Designing an antibody Fv against a bacterial archease

This site on archease poses a mixed chemical problem. Greasy side chains lie among charged ones across a set of strands and a neighbouring helix, so an antibody must cover the nonpolar patches without burying charges that have no partner. The structures here are models, so every effect on binding is a prediction rather than a measurement.

Target sequence: MYRFLEHTADFKIQVIADSLEDLFKESVLALNEFLNPTLGGKTKEEEITLTSENLELLYIDFLSQILTKVYIEKMIFEAVDIKLDLEKNFLTAKLKGIEFKKITKDIKAVTYHQIKIENINGKYLGEFIIDV

Starting Fv sequence: VH: EVQLLESGGGLVRPGGSLRLSCAASEFTSNSGMMVWVRQAPGKGLEWVSAIRLYTGKIYYADSVKSRFTISRDNSKNTLYLQMNSLRAEDTAVYYCARIFWLDGSKRELWGRGTLVTVSS VL: QSVLTQPPSVSAAPGQKVAVSCSGSSSIMGLDPISWYQQLPGTAPKLLIYDDNKRESGIPDRFSGSKSGTSATLGITGLQTGDEADYYCGTFDLLNLRMVFGGGTRLTVL

Predicted starting complex, target first:
Amino acid sequence: MYRFLEHTADFKIQVIADSLEDLFKESVLALNEFLNPTLGGKTKEEEITLTSENLELLYIDFLSQILTKVYIEKMIFEAVDIKLDLEKNFLTAKLKGIEFKKITKDIKAVTYHQIKIENINGKYLGEFIIDV
Amino acid sequence: EVQLLESGGGLVRPGGSLRLSCAASEFTSNSGMMVWVRQAPGKGLEWVSAIRLYTGKIYYADSVKSRFTISRDNSKNTLYLQMNSLRAEDTAVYYCARIFWLDGSKRELWGRGTLVTVSS
Amino acid sequence: QSVLTQPPSVSAAPGQKVAVSCSGSSSIMGLDPISWYQQLPGTAPKLLIYDDNKRESGIPDRFSGSKSGTSATLGITGLQTGDEADYYCGTFDLLNLRMVFGGGTRLTVL
């Protein structure tokens, strides 16, 4: 006999920034801080391009792709330049990566659950949930 | 048990300088923020300065901006507050605190404070 | 001017209950959780409540926190003379990237 029990190991991350581009950049820094890496090794630069159905999906798709790259390439990334086209819902980002020797916390996923981007008094608030 | 210990307080004349220290026993994590908060005699709590440990980004209250400098020495697990051009209104007990998030919940660790008196 | 507003004082008899209020703008109250601090005379502030309604380790059940709209409340039941202290609410003002505190509420147990 076995049972399935509810488990709530989710974290809500809230980010506030002066622009949408900065919101995306700061959100990457939040993921990096959570992972708690020990850096060291090779660096690289690369560019990614994404498109999604709307801004909120673009936000989560971007963060999810960054997270995937962290685990596949064993690198921590920062977005040093972001260009957003809100009419076409696409993004180009220039990334700077550095290898990590270890991370002490895991993120299994950036979820689509309860994503939110709001403009509050001329600043942007982003909220999303990570599964750990 | 207190894991943050402030030191370096004392009596100083207006226009003088003082450096406060905050020693931490486990200052090796780069998660969260370190802050300075002060309390003038008979007054409430007033935030002074903060540093985000992971990014090194620094924040100051308007009342101390350009006069105070927060810094950190990771090799000594120590946070500093350099206070220049001191004024009588800077007289306060200065607390060091660490703010971080653990399991989705905000946590705070406070030191016991150090007294700064600015008087002629 | 305090960004968070608290009454300057509250009082009640031993064994009774009180509520200490803390209010602010929707942008302050709606973005970051509220913490509550107890400061006994001549001592450092002590964290009582974090994340709006969670008690810090070692804090008795008679202390509680809640937040609704632009108002937060610290509730204290079964008042004891040792509860006589100053109580502060605090939060992070995400829009201006600063930590803010209420002006404090003095609790007198008569």

Positions are numbered sequentially along each chain. At the start, heavy-chain CDR-H1 and CDR-H2 meet the target around E33, while light-chain CDR-L1 and CDR-L3 reach target Q14, I16, I120 and N121. Each mutant is built on the running best and compared with it.

1. Applied to this binder, heavy-chain R to M at position 52 and K to R at position 57 are predicted to be very detrimental to binding. In CDR-H2, R52 forms a salt bridge with target E33, while K57 has no stable partner. Methionine cannot make that bridge, but the mutant has no reliable placement, so the cause is unresolved. The starting design stays.

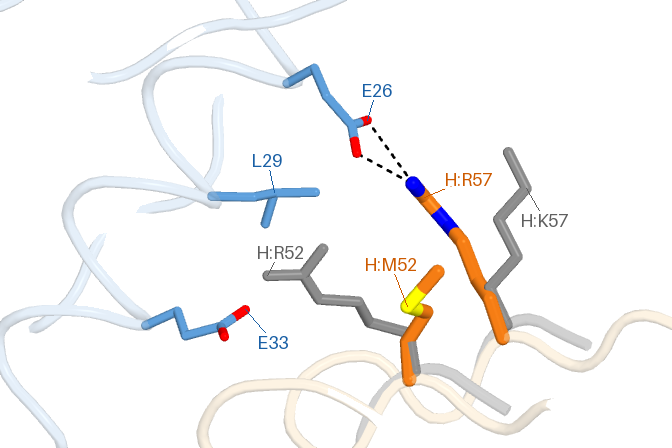
Heavy-chain R to M at 52 and K to R at 57 near target E26, L29 and E33, with old side chains gray, new ones orange and target residues blue. Each close-up shows one of several predicted models, with close polar atoms joined by dashes; some don't hold up in repeat predictions, and the text doesn't count them.

2. Heavy-chain Y to F at position 54 with D to L at position 103 greatly hinders predicted binding. Y54 in CDR-H2 rests against target N32, E33 and P37, and D103 in CDR-H3 grazes target F11. Both replacements remove polar groups, but the resulting pose is too uncertain to blame either. Neither is kept.

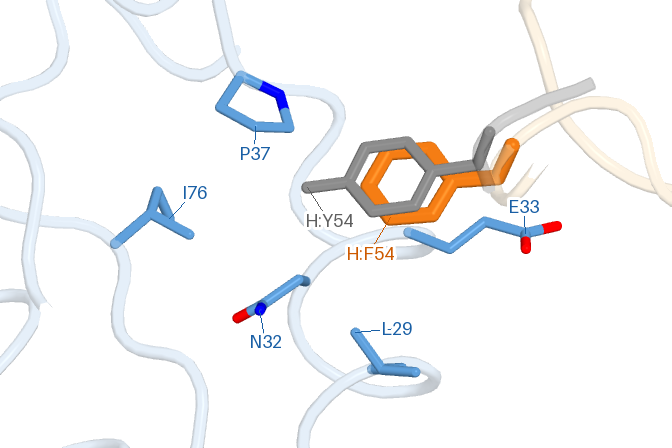
Heavy-chain Y to F at 54 beside target N32, E33 and P37.

3. For light-chain E to Q at position 56, modelled binding is much higher. Neither side chain at this CDR-L2 position holds a target contact. The pose shifts, and light-chain L31 loses its backbone hydrogen bond to target Q14 while L95 leaves target N121. Shedding negative charge may suit this acid-rich site, though the contacts do not explain the gain. This becomes the running best.

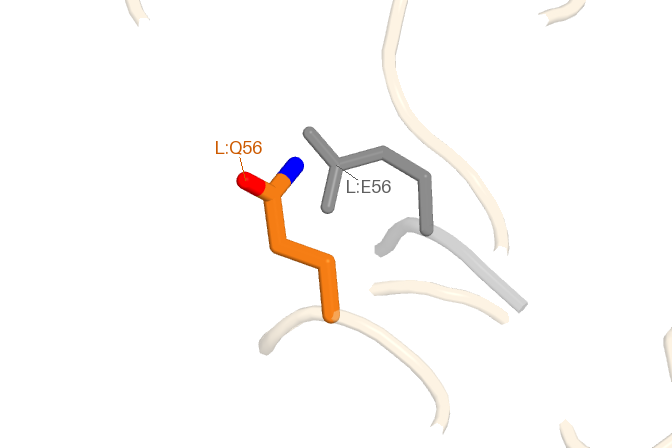
Light-chain E to Q at 56, with no target residue close enough to draw.

4. Once heavy-chain Y to H at position 54 is introduced, the predicted interaction weakens sharply. Tyrosine lies against target N32, E33 and P37, whereas the histidine mutant finds no dependable pose. A smaller, more polar ring probably covers this patch poorly. Tyrosine stays.

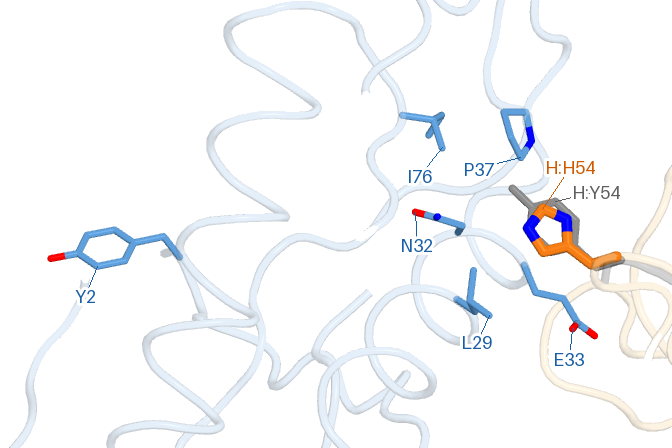
Heavy-chain Y to H at 54 beside target N32, E33 and P37.

5. Light-chain Q in place of the present residue, L to Q at position 94, is predicted to be strongly detrimental. This CDR-L3 leucine nestles against target M1, R3 and I16. Glutamine keeps those neighbours and adds hydrogen bonds to R3 and the M1 backbone, which apparently do not repay the cost of burying an amide. Leucine stays.

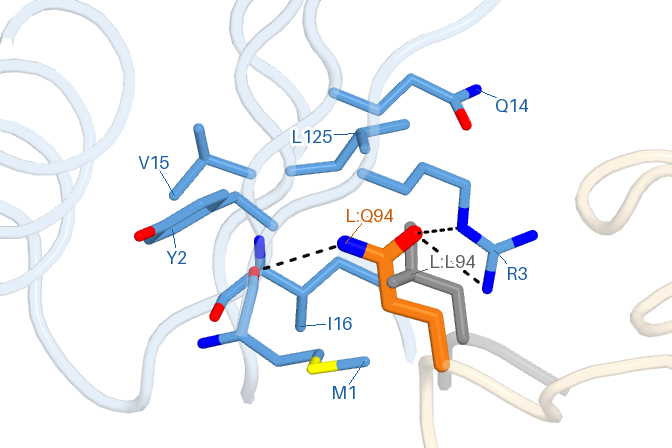
Light-chain L to Q at 94 among target M1, R3 and I16.

6. For this binder, light-chain L to F at position 97 greatly hinders modelled binding. The CDR-L3 leucine touches target M1, but phenylalanine meets target I16 instead, and light-chain L95 loses its backbone hydrogen bond to target K123. The ring may be too bulky for the loop to seat properly, and it is dropped.

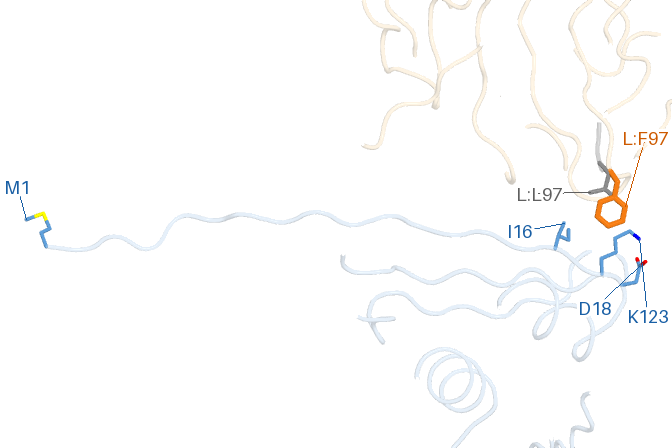
Light-chain L to F at 97 near target M1, I16 and K123.

7. For heavy-chain K to R at position 57 with S to P at position 105, predicted binding is much higher. Arginine preserves the salt bridge that lysine now makes with target E26, and proline gives up a glancing contact with target E6. Heavy-chain W101 trades target F11 for R3, L102 gains target F4 and F11, and T55 leaves target L29. Proline may brace CDR-H3, but the replacements cannot be credited separately. Both enter the running best.

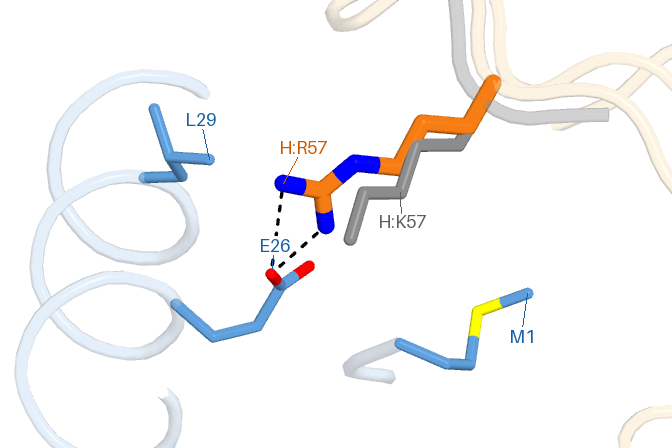
Heavy-chain K to R at 57 near target E26 and L29.

8. Once light-chain L to Y at position 31 and L to K at position 94 are introduced, the computed interaction weakens greatly. Tyrosine in CDR-L1 adds target I120 to its L125 contact but loses the backbone hydrogen bond to target R3. Lysine leaves target M1 and R3 for Q14, keeping I16. Light-chain D32 and F92 also lose their bonds to R3, suggesting that releasing this arginine is costly. Neither replacement is kept.

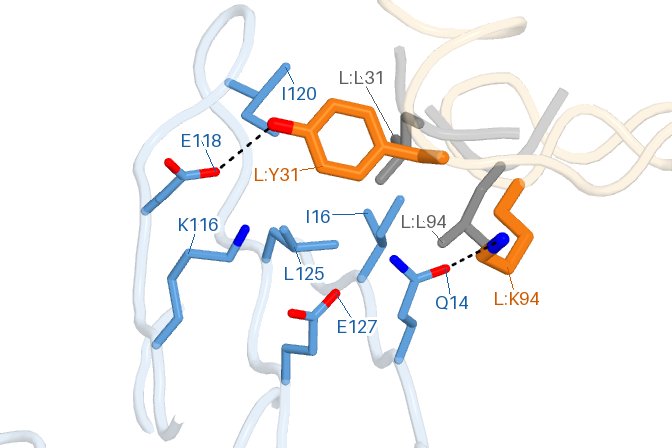
Light-chain L to Y at 31 and L to K at 94 near target Q14, I16, I120 and L125.

9. Heavy-chain Y to F at position 59 with light-chain D to R at position 51 is predicted to be very detrimental. Phenylalanine in CDR-H2 still touches target M1. In CDR-L2, arginine turns a slight contact with target L5 and E6 into close packing and a salt bridge to E6, which heavy-chain R107 also engages. However, light-chain K54 loses E6, and light-chain L31 and heavy-chain W101 lose target R3. The new pairings may simply displace better ones, and the mutant is set aside.

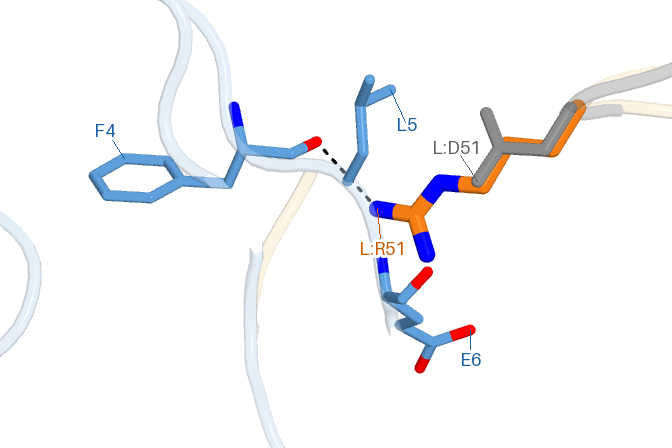
Light-chain D to R at 51 beside target L5 and E6.

10. Heavy-chain Y to F at position 54 with light-chain K to R at position 54 is roughly binding-neutral in the model. Phenylalanine retains target N32, E33 and P37, and the CDR-L2 arginine preserves the salt bridge to target E6. The tyrosine hydroxyl seems dispensable in this setting. The running best is unchanged.

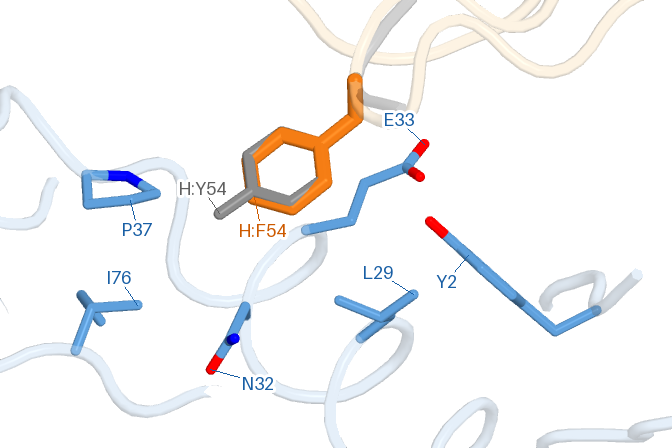
Heavy-chain Y to F at 54 against target N32, E33 and P37.

11. For light-chain D to E at position 32 with L to V at position 94, predicted binding is lower. Glutamate in CDR-L1 keeps the salt bridge to target R3 but loses the packing against it, while valine retains leucine's neighbours. Heavy-chain W101 also leaves R3, and light-chain K54 loses its bridge to target E6. Either change of length could disturb the fit, and neither is kept.

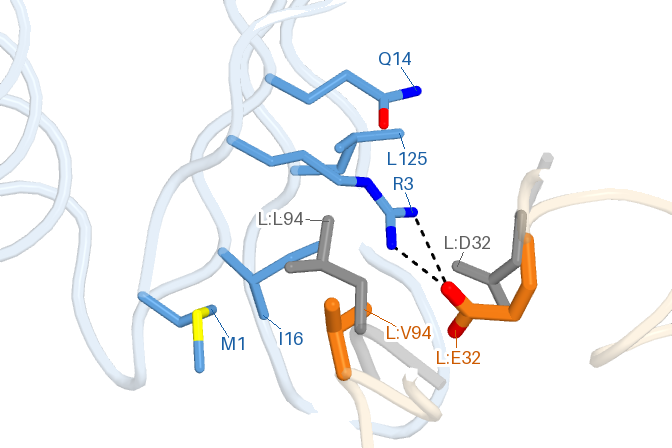
Light-chain D to E at 32 and L to V at 94 near target M1, R3 and I16.

12. Once light-chain D to R at position 32 is introduced, the modelled interaction weakens sharply. The salt bridge to target R3 gives way to a hydrogen bond with target Q14, the pose shifts, and heavy-chain R52 and T55 lose target Y2. Repulsion between the arginines is the likely cause. Aspartate stays.

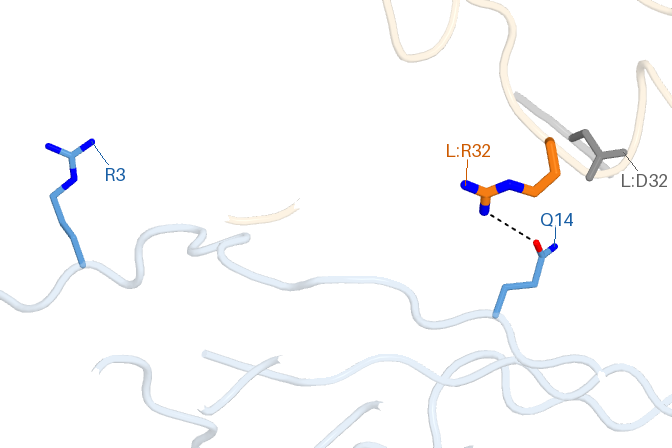
Light-chain D to R at 32 near target R3 and Q14.

13. Applied to this binder, heavy-chain L to E at position 102 is predicted to be about neutral. The CDR-H3 leucine sits against target F4, F11 and F34, while glutamate has no lasting contact. Heavy-chain W101 also loses target R3 and D103 loses target K105, though T55 regains target L29. The contacts do not explain why this costs so little. Leucine is retained.

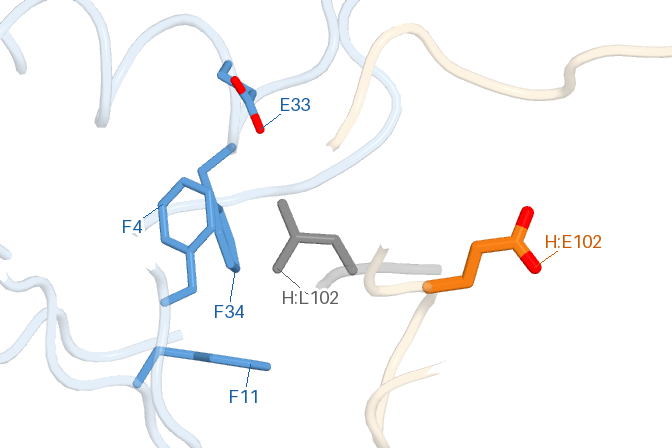
Heavy-chain L to E at 102 near target F4, F11 and F34.

14. Heavy-chain Y to I at position 59 with light-chain D to E at position 32 hinders predicted binding. Isoleucine loses target M1, and glutamate again bridges to target R3 without lying against it. Both mutants carrying this glutamate fare worse, which casts suspicion on it, but it is never tested alone. The pair is dropped.

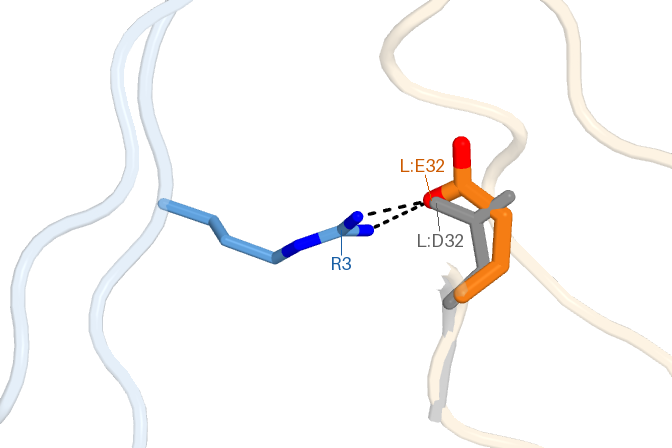
Light-chain D to E at 32 beside target R3.

15. For light-chain L to V at position 95, computed binding is about steady. Valine in CDR-L3 loses target I16 but keeps I120 and the backbone hydrogen bond to K123, so the extra reach of leucine seems to matter little. The running best stands.

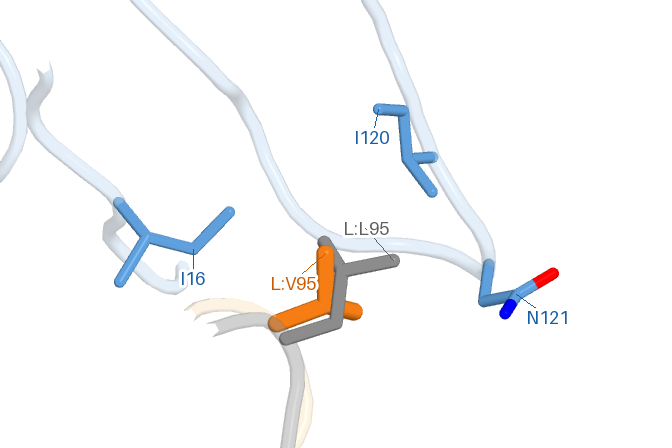
Light-chain L to V at 95 near target I16 and I120.

16. Once heavy-chain R to M at position 52 is introduced alone, the predicted interaction strengthens. Arginine's salt bridge to target E33 and its contacts with target Y2 give way to methionine packing on target M1. Heavy-chain T55 regains target L29 and R57 settles against target E26, though heavy-chain Y54 loses target P37 and light-chain L95 loses target I16. A flexible nonpolar group may be cheaper to bury here. Since the same replacement fares badly in mutant 1, its value probably depends on the surrounding design. It joins the running best.

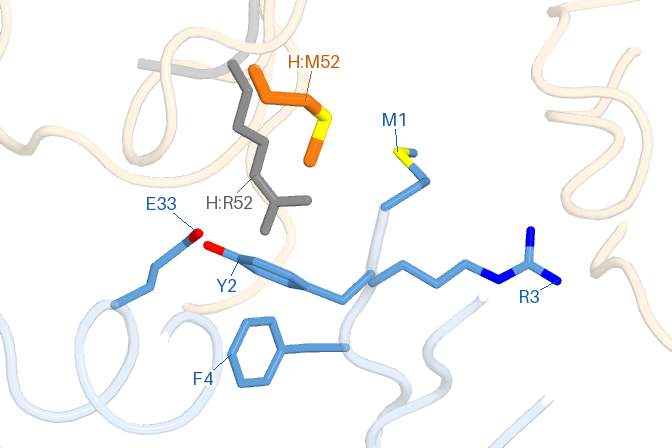
Heavy-chain R to M at 52 near target M1, Y2 and E33.

17. Heavy-chain D to E at position 103 is predicted to be roughly neutral for binding. Aspartate forms a salt bridge with target K105, which glutamate only brushes, suggesting that this pairing contributes little. Aspartate stays.

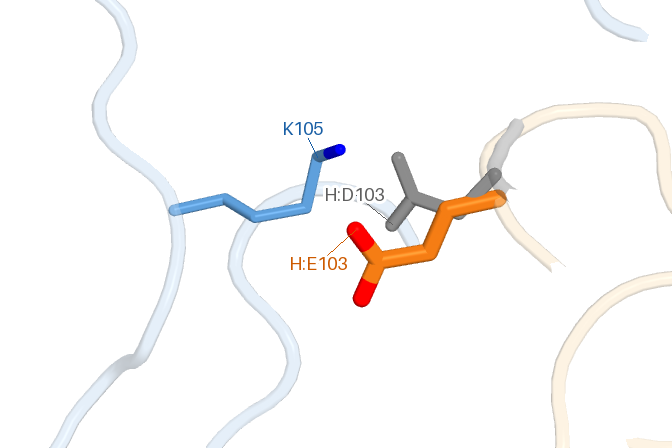
Heavy-chain D to E at 103 near target K105.

The best design overall is mutant 16, predicted to bind far better than the start, with a confidently modelled interface. It carries light-chain Q56 and heavy-chain M52, R57 and P105.

Final sequence: VH: EVQLLESGGGLVRPGGSLRLSCAASEFTSNSGMMVWVRQAPGKGLEWVSAIMLYTGRIYYADSVKSRFTISRDNSKNTLYLQMNSLRAEDTAVYYCARIFWLDGPKRELWGRGTLVTVSS VL: QSVLTQPPSVSAAPGQKVAVSCSGSSSIMGLDPISWYQQLPGTAPKLLIYDDNKRQSGIPDRFSGSKSGTSATLGITGLQTGDEADYYCGTFDLLNLRMVFGGGTRLTVL

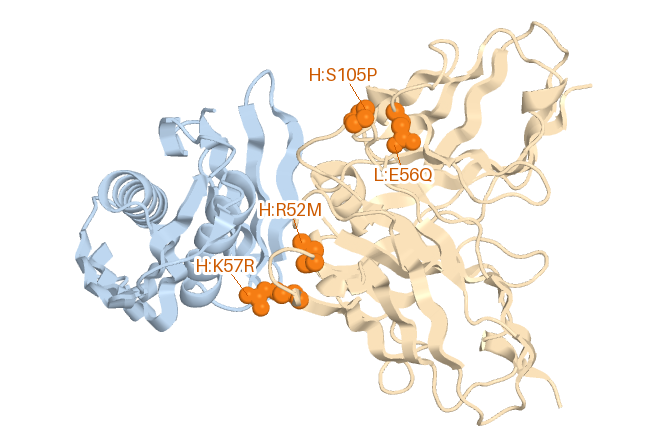
The final complex, with the target pale blue, the binder pale orange and side chains that differ from the start as orange spheres.

The predictions favor a binder that encloses the target's N-terminal strand. Target R3 is best held by a short acid at light-chain 32, backbone hydrogen bonds from light-chain 31 and 92, and packing from heavy-chain W101. Target M1 suits nonpolar neighbours: leucines at light-chain 94 and 97 and methionine at heavy-chain 52. Along the helix, the favored design puts a large aromatic ring at heavy-chain 54 and arginine at heavy-chain 57 opposite target E26, while heavy-chain S31, G32 and W101 hydrogen-bond to target E33. It also has a base at light-chain 54 facing target E6, neutral glutamine at light-chain 56 and proline in CDR-H3. Light-chain 95 and heavy-chain 102 and 103 tolerate the replacements tried.

The predictions argue against positive charge at light-chain 32, polar side chains at light-chain 94, a bulky ring at light-chain 97 and histidine at heavy-chain 54. New hydrogen bonds or salt bridges are not enough when they bury polar groups against a greasy patch or loosen the hold on target R3.